# Shaping a minibinder against an ArsR-family regulator

The target is a bacterial DNA-binding transcriptional regulator of the ArsR family, or possibly one domain of it: MPKRAGEESGSADAALDGVFHALSDPTRRQVVERLGQGPATTSDLARPFDMALPSFTQHLTVLERSGLVTSEKKGRVRTYRLATQPLERVDTWLAVQRTRWTRRLDQLDSLLYDLKEQQR

The starting design is a 71-residue minibinder: SISEESLKELLRMMESMEEAFEGVEPGNIEKILRVFRSQKKKVEDSPLSESMKAFLYFFLFISVVRVLSRS

Modelled complex:
């Protein structure tokens, strides 16, 4: 396996890497889907998951650092909501990077084909 | 802005892509290539924006690398 394949994913721009990292986890994807339906408190978001609240809150921290969610504290209650701005920024960057990623997928296709032929 | 429907579809396609690579052995290159090409076509044919498609292409790339790295 070429070492480049794993390292190539890490060379994408920082905005894409941040959003990808945030969405690579099933728990965080479920949280984002729920917030797509409207704002929710930490307790509301945590309720479906069988994990300790501090462990769950780490997922919210990752999402907030990626910019996919924002929160506001009013009194003792913290409410989270979906932020679309990071995906809009990724949209702008991806328009600039689209040729690059098409080329990378073509290169991956060729690599897989060559590897397949070596196994014949 | 991103609609709830588009976001839901993006997340659904990410889950479907992960499921497509489940149980695929890193040594079975022919299967990896078949799944890769199938998933690439599904993204190409989807109603998502070009930017969401590009994000899914990135996710597809990483998915293949993750399978190949499991050996």
């Amino acid at each position: 396996m070429p070492k480049r394949a794993g390292e190539e994913s890490g060379s994408a721009d920082a905005a894409l890497d941040g959003v990808f990292h945030a969405l690579s986890d099933p728990t965080r994807r479920q949280v984002v889907e729920r917030l797509g339906q409207g704002p929710a408190t930490t307790s509301d978001l945590a309720r479906p998951f069988d994990m300790a609240l501090p462990s769950f809150t780490q997922h919210l921290t990752v999402l907030e650092r990626s910019g996919l969610v924002t929160s506001e504290k009013k009194g003792r209650v913290r409410t989270y909501r979906l932020a679309t701005q990071p995906l809009e920024r990724v949209d702008t960057w991806l328009a600039v990077q689209r040729t690059r990623w098409t080329r990378r997928l073509d290169q991956l296709d060729s690599l897989l084909y060559d590897l397949k032929e070596q196994q014949r | 802005s991103i609609s709830e429907e588009s976001l839901k579809e993006l997340l659904r396609m990410m889950e479907s892509m992960e499921e497509a690579f489940e149980g695929v052995e890193p040594g079975n290159i022919e299967k990896i290539l078949r799944v890769f090409r199938s998933q690439k076509k599904k993204v190409e044919d989807s109603p998502l924006s070009e930017s969401m498609k590009a994000f899914l292409y990135f996710f597809l790339f990483i998915s293949v690398v993750r399978v190949l790295s499991r050996s």

The site is mostly helical. Near the target's N-terminus, Phe20, Leu23 and Arg29 meet binder helices 1 and 3. Toward its C-terminus, a stretch from Leu87 to Gln119 presents leucines, Trp101 and several charged side chains, mainly to binder helices 2 and 3.

All structures and outcomes here are computer predictions, not measurements. Each step mutates the baseline, meaning the best design so far.

## Along the target's C-terminal stretch

What does I29A do in helix 2, where Ile29 rests against the target's Leu112, Leu115, Lys116 and Gln119?

Predicted binding is stronger, and the mutation enters the baseline. Ala29 gives up Leu112, keeps Leu115 and Lys116, and forms a backbone hydrogen bond to Gln119. The smaller side chain may let the backbone settle closer to the target.

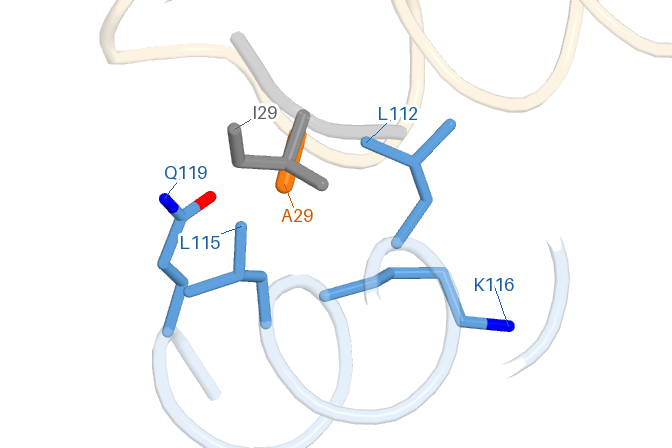
I29A, with the old side chain in gray, the new one in orange, and target residues Leu112, Leu115, Lys116 and Gln119 in blue. The close-ups each come from a single predicted structure, whose polar contacts are dashed; the text follows the consensus of the predictions, so the two can differ.

How do E4G, F59Y and F61L fare together, given that Glu4 touches target Gly36, Phe59 meets target Phe20, and Phe61 lies against target Trp101, Leu105 and Leu108?

The combination is predicted to be very damaging and is dropped. Gly4 has no lasting contact, Tyr59 still meets Phe20, and Leu61 trades Trp101 for target Arg104. Lost aromatic packing, a hydroxyl in a nonpolar patch or a helix loosened by glycine could each contribute.

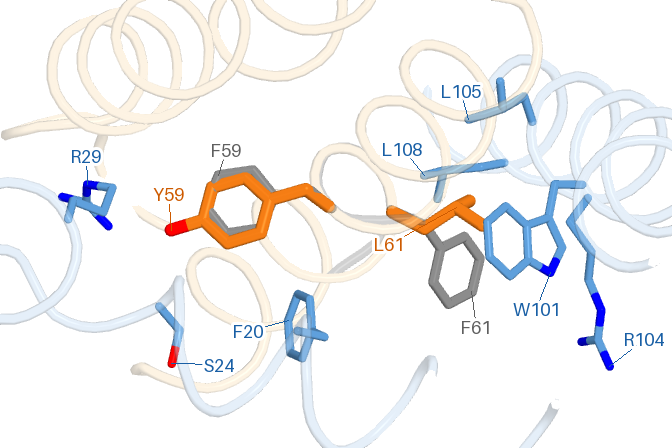
F61L and F59Y, with target residues including Phe20, Trp101, Arg104, Leu105 and Leu108.

What about L33R, at a leucine nestled against target Asp109, Leu112 and Tyr113?

Predicted binding is weaker, so Leu33 stays. Arg33 keeps these neighbors and adds a salt bridge and a hydrogen bond with Asp109. However, binder Lys40 loses its bridge to target Asp106, and helix 3 loses packing on target Leu16 and Arg98. The new charge pair seems to cost the fit elsewhere.

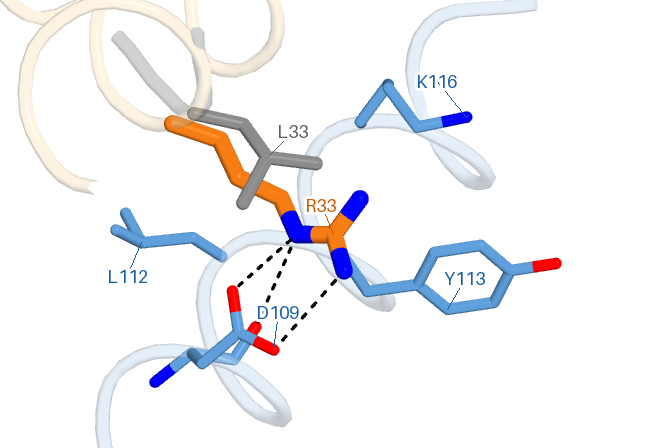
L33R beside target Asp109, Leu112, Tyr113 and Lys116.

## The binder's ends and helix 3

Ser1 makes no stable contact with the target, so what follows from S1Y?

The mutation is predicted to be damaging and is left out. Tyr1 only grazes target Glu88, while binder Leu68 gains contact with target Leu112 and binder Ala54 parts from target Arg98. The ring finds little to cover, though the contacts do not clearly explain the loss.

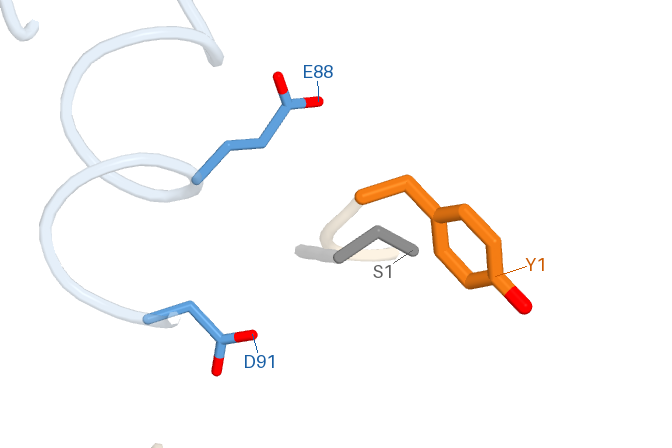
S1Y with target Glu88 and Asp91.

Does E50D matter, when Glu50 lies against target Arg98 and forms a salt bridge with it?

It is predicted to be tolerated without gain, and the baseline keeps Glu50. Asp50 holds the bridge and also touches target Ala95. Binder Tyr57 gains contact with Arg98, but binder Lys53 brings a like charge near it. Either acid appears able to serve here.

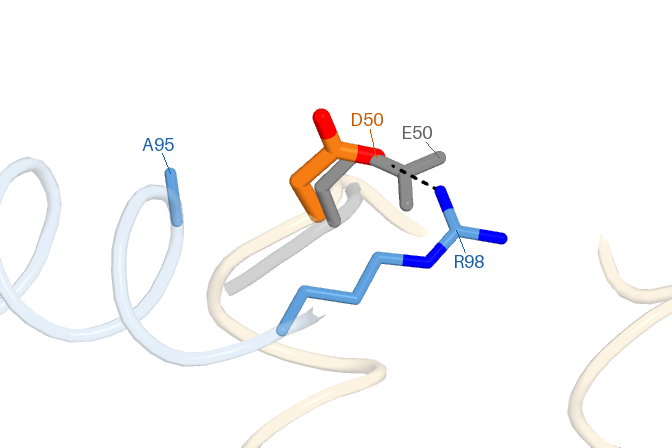
E50D with target Ala95 and Arg98.

What happens with S1N, A29H and L68I, where Ser1 has no regular partner, Ala29 meets target Leu115, Lys116 and Gln119, and Leu68 brushes target Leu112?

Predicted binding weakens, and none is kept. Asn1 skims target Glu88, Ile68 remains marginal, and His29 adds packing and another hydrogen bond to Gln119. Binder Phe55 loses target Leu16. A preference for a small residue at 29 would fit both this step and I29A, but no single mutation can be blamed.

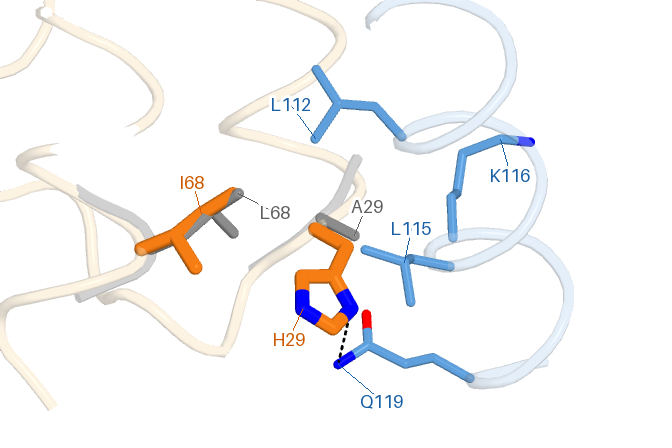
A29H and L68I with target Leu112, Leu115, Lys116 and Gln119.

How does the design respond to L60N, at a leucine that only just reaches target Leu105?

Predicted binding is far weaker, and Leu60 stays. The mutant cannot be placed reliably on the target, so there are no new contacts to read. Leu60 may support the binder's own hydrophobic core, a role that polar asparagine would fill poorly.

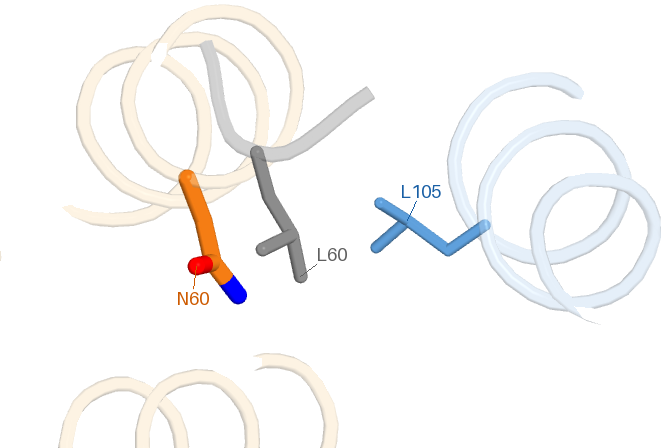
L60N with target Leu105.

What comes of S51F, where Ser51 hydrogen-bonds to target Asp91 and sits against target Leu94 and Ala95?

This is predicted to be severely damaging and is discarded. Phe51 reaches target Leu87, Val90 and Leu94, but the hydrogen bond disappears and binder Ala54 loses target Arg98. The ring probably pries apart helices that serine allows to lie close.

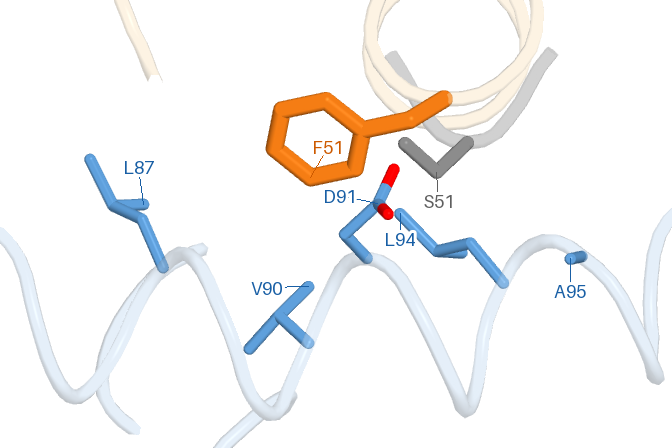
S51F among target Leu87, Val90, Asp91, Leu94 and Ala95.

## Around target Arg29, Arg98 and Leu112

What is the effect of E18D, which shortens a helix 1 acid that forms a salt bridge with target Arg29?

It is predicted to be advantageous and joins I29A in the baseline. Asp18 keeps the bridge, and distant binder Leu68 gains packing against target Leu112. The shorter link may subtly reseat the binder, although the local contacts show no clear cause.

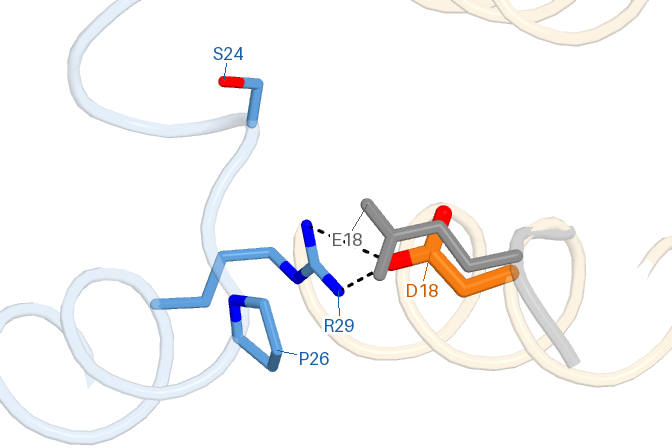
E18D near target Ser24, Pro26 and Arg29.

With Asp18 in place and Glu50 still paired with target Arg98, how does E50D fare?

Predicted binding is essentially unchanged, and the mutation is not adopted. Asp50 again keeps the bridge and adds target Ala95, suggesting that charge matters more here than length.

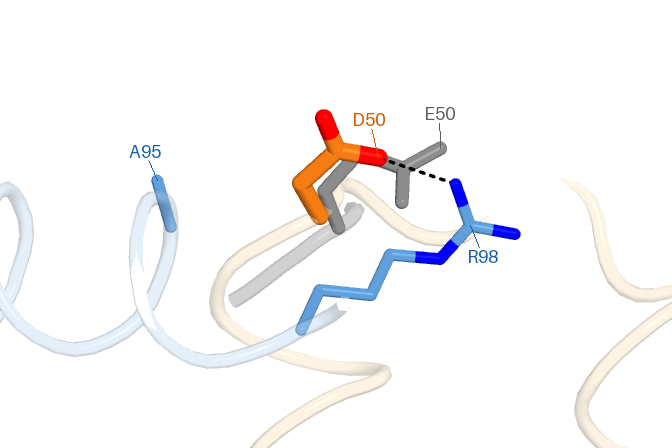
E50D beside target Ala95 and Arg98.

What does I32V do to a helix 2 residue that leans on target Leu112?

The swap is predicted to be tolerated, leaving the baseline as it is. Val32 still meets Leu112, so isoleucine's extra carbon seems dispensable.

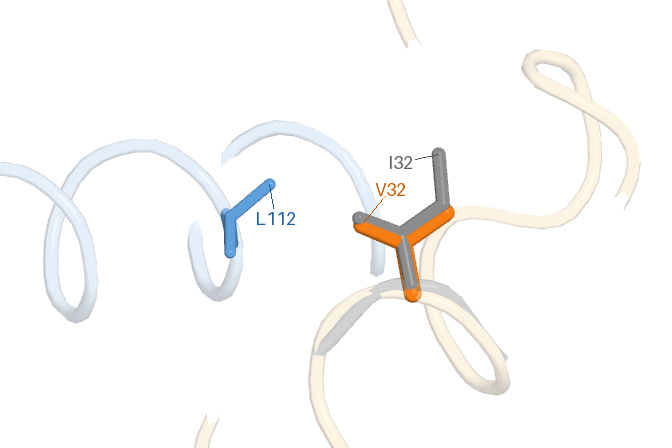
I32V with target Leu112.

And Y57W, which enlarges a ring lying against target Arg98 and Leu105?

Predicted binding stays about level, and Tyr57 remains. Trp57 keeps Leu105 but not Arg98, so the larger ring apparently finds no useful extra surface.

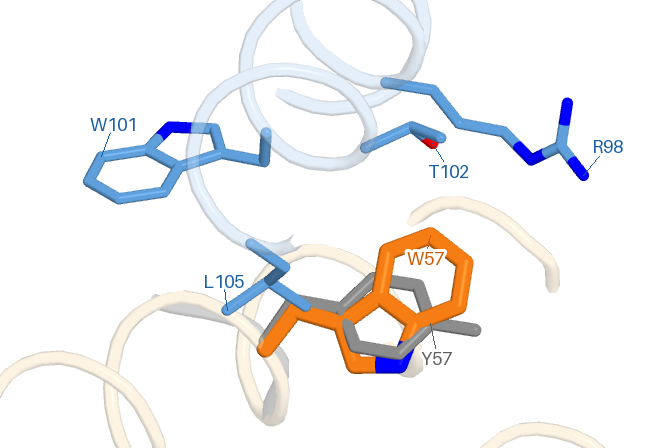
Y57W with target Arg98, Trp101, Thr102 and Leu105.

How does E4N play out, where Glu4 touches target Gly36?

It is predicted to be tolerated but is not carried forward. Asn4 keeps the contact and hydrogen-bonds to the backbone of Gly36. The negative charge seems unnecessary, and the new bond may merely replace one to water.

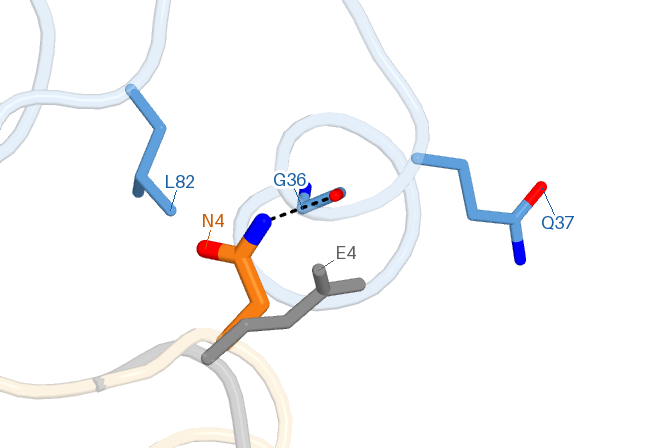
E4N near target Gly36, Gln37 and Leu82.

What happens when M14A trims a methionine that spans target Leu23 and Arg29?

Predicted binding is much weaker, so Met14 stays. Ala14 reaches only Arg29, and binder Phe59 loses target Phe20. Methionine likely fills a hydrophobic space and steadies the packing around it.

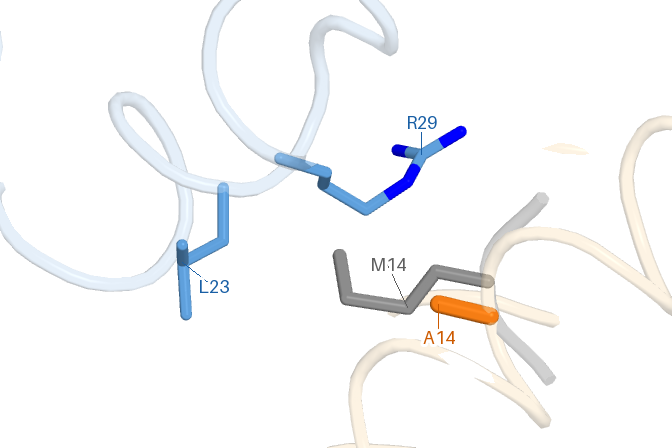
M14A with target Leu23 and Arg29.

## The aromatic patch and neighboring charges

What do K40R, E50D and F58R do together, when Lys40 touches target Leu105 and bridges to target Asp106, Glu50 pairs with target Arg98, and Phe58 meets target Leu16, Phe20 and Trp101?

The set is predicted to be advantageous, and all three enter the baseline. Arg40 and Asp50 preserve their bridges. Arg58 gives up Leu16 but still lies against Phe20 and Trp101, and it gains a salt bridge with target Asp17. Arginine can cover aromatic rings while reaching an acid, which may explain the gain. Still, although E50D alone looks neutral, neither arginine is tested separately, so the credit belongs to the set.

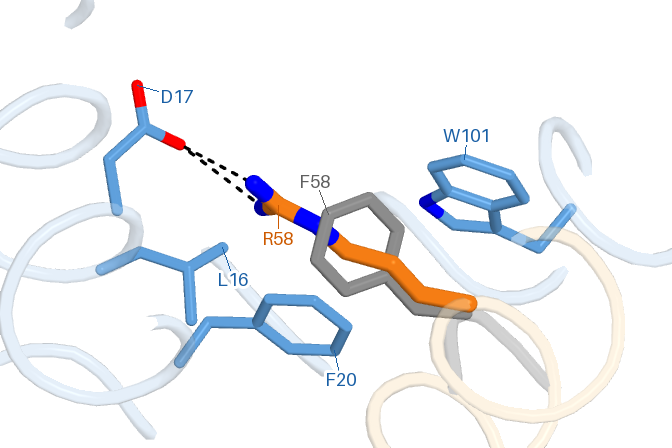
F58R among target Leu16, Asp17, Phe20 and Trp101.

What results from R40Y, where Arg40 rests on target Leu105 and pairs with target Asp106?

The mutation is predicted to be highly damaging, and Arg40 stays. Tyr40 keeps Leu105 but cannot form the salt bridge. Binder Lys8 gains target Glu33, while binder Leu11, Leu33 and Phe36 lose target Leu23, Tyr113 and Asp109, respectively. Since lysine and arginine both make the bridge, a positive charge probably anchors this spot.

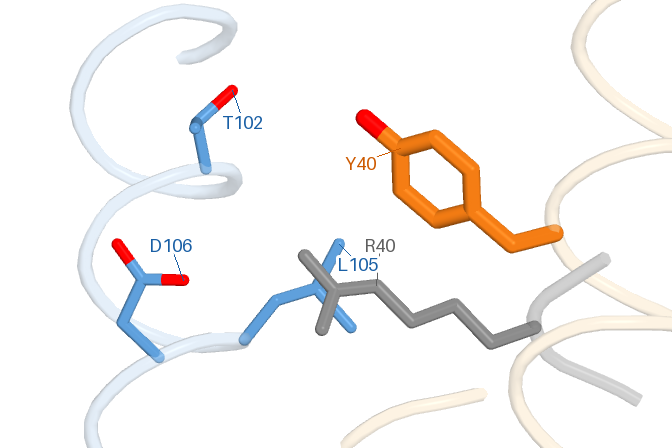
R40Y with target Thr102, Leu105 and Asp106.

## The whole interface

The best design carries E18D, I29A, K40R, E50D and F58R. Its interface is modelled with confidence, and its predicted binding is far stronger than that of the starting design.

Its sequence is: SISEESLKELLRMMESMDEAFEGVEPGNAEKILRVFRSQRKKVEDSPLSDSMKAFLYRFLFISVVRVLSRS

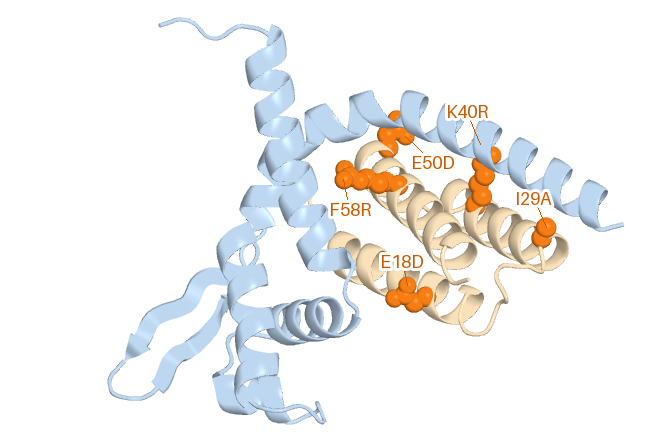
The final complex, with the target in pale blue, the binder in pale orange and side chains that differ from the start as orange spheres.

What, then, does this target want from a binder?

The predictions favor hydrophobic cover over two areas. Binder Leu11, Met14, Phe55, Phe59 and Ile62 gather around target Phe20 and Leu23, while binder Leu33, Phe36, Phe61 and Val64 follow the ridge of target Leu105, Leu108 and Leu112. Valine serves about as well as isoleucine at binder position 32, as does tryptophan for tyrosine at 57.

Around that packing, they favor complementary charges: binder acids at 15 and 18 for target Arg29, with aspartate preferred at 18, either acid at 50 for target Arg98, and positive side chains at 37 and 40 for target Asp109 and Asp106. Arginine at 58, facing target Asp17, plausibly helps too. Small residues suit binder positions 29 and 51.

They disfavor shrinking the binder's Met14, making Leu60 polar, putting a large ring at 1 or 51, and replacing the charge at 40 with tyrosine. As L33R suggests, even a new salt bridge can be a poor trade if contacts elsewhere are lost.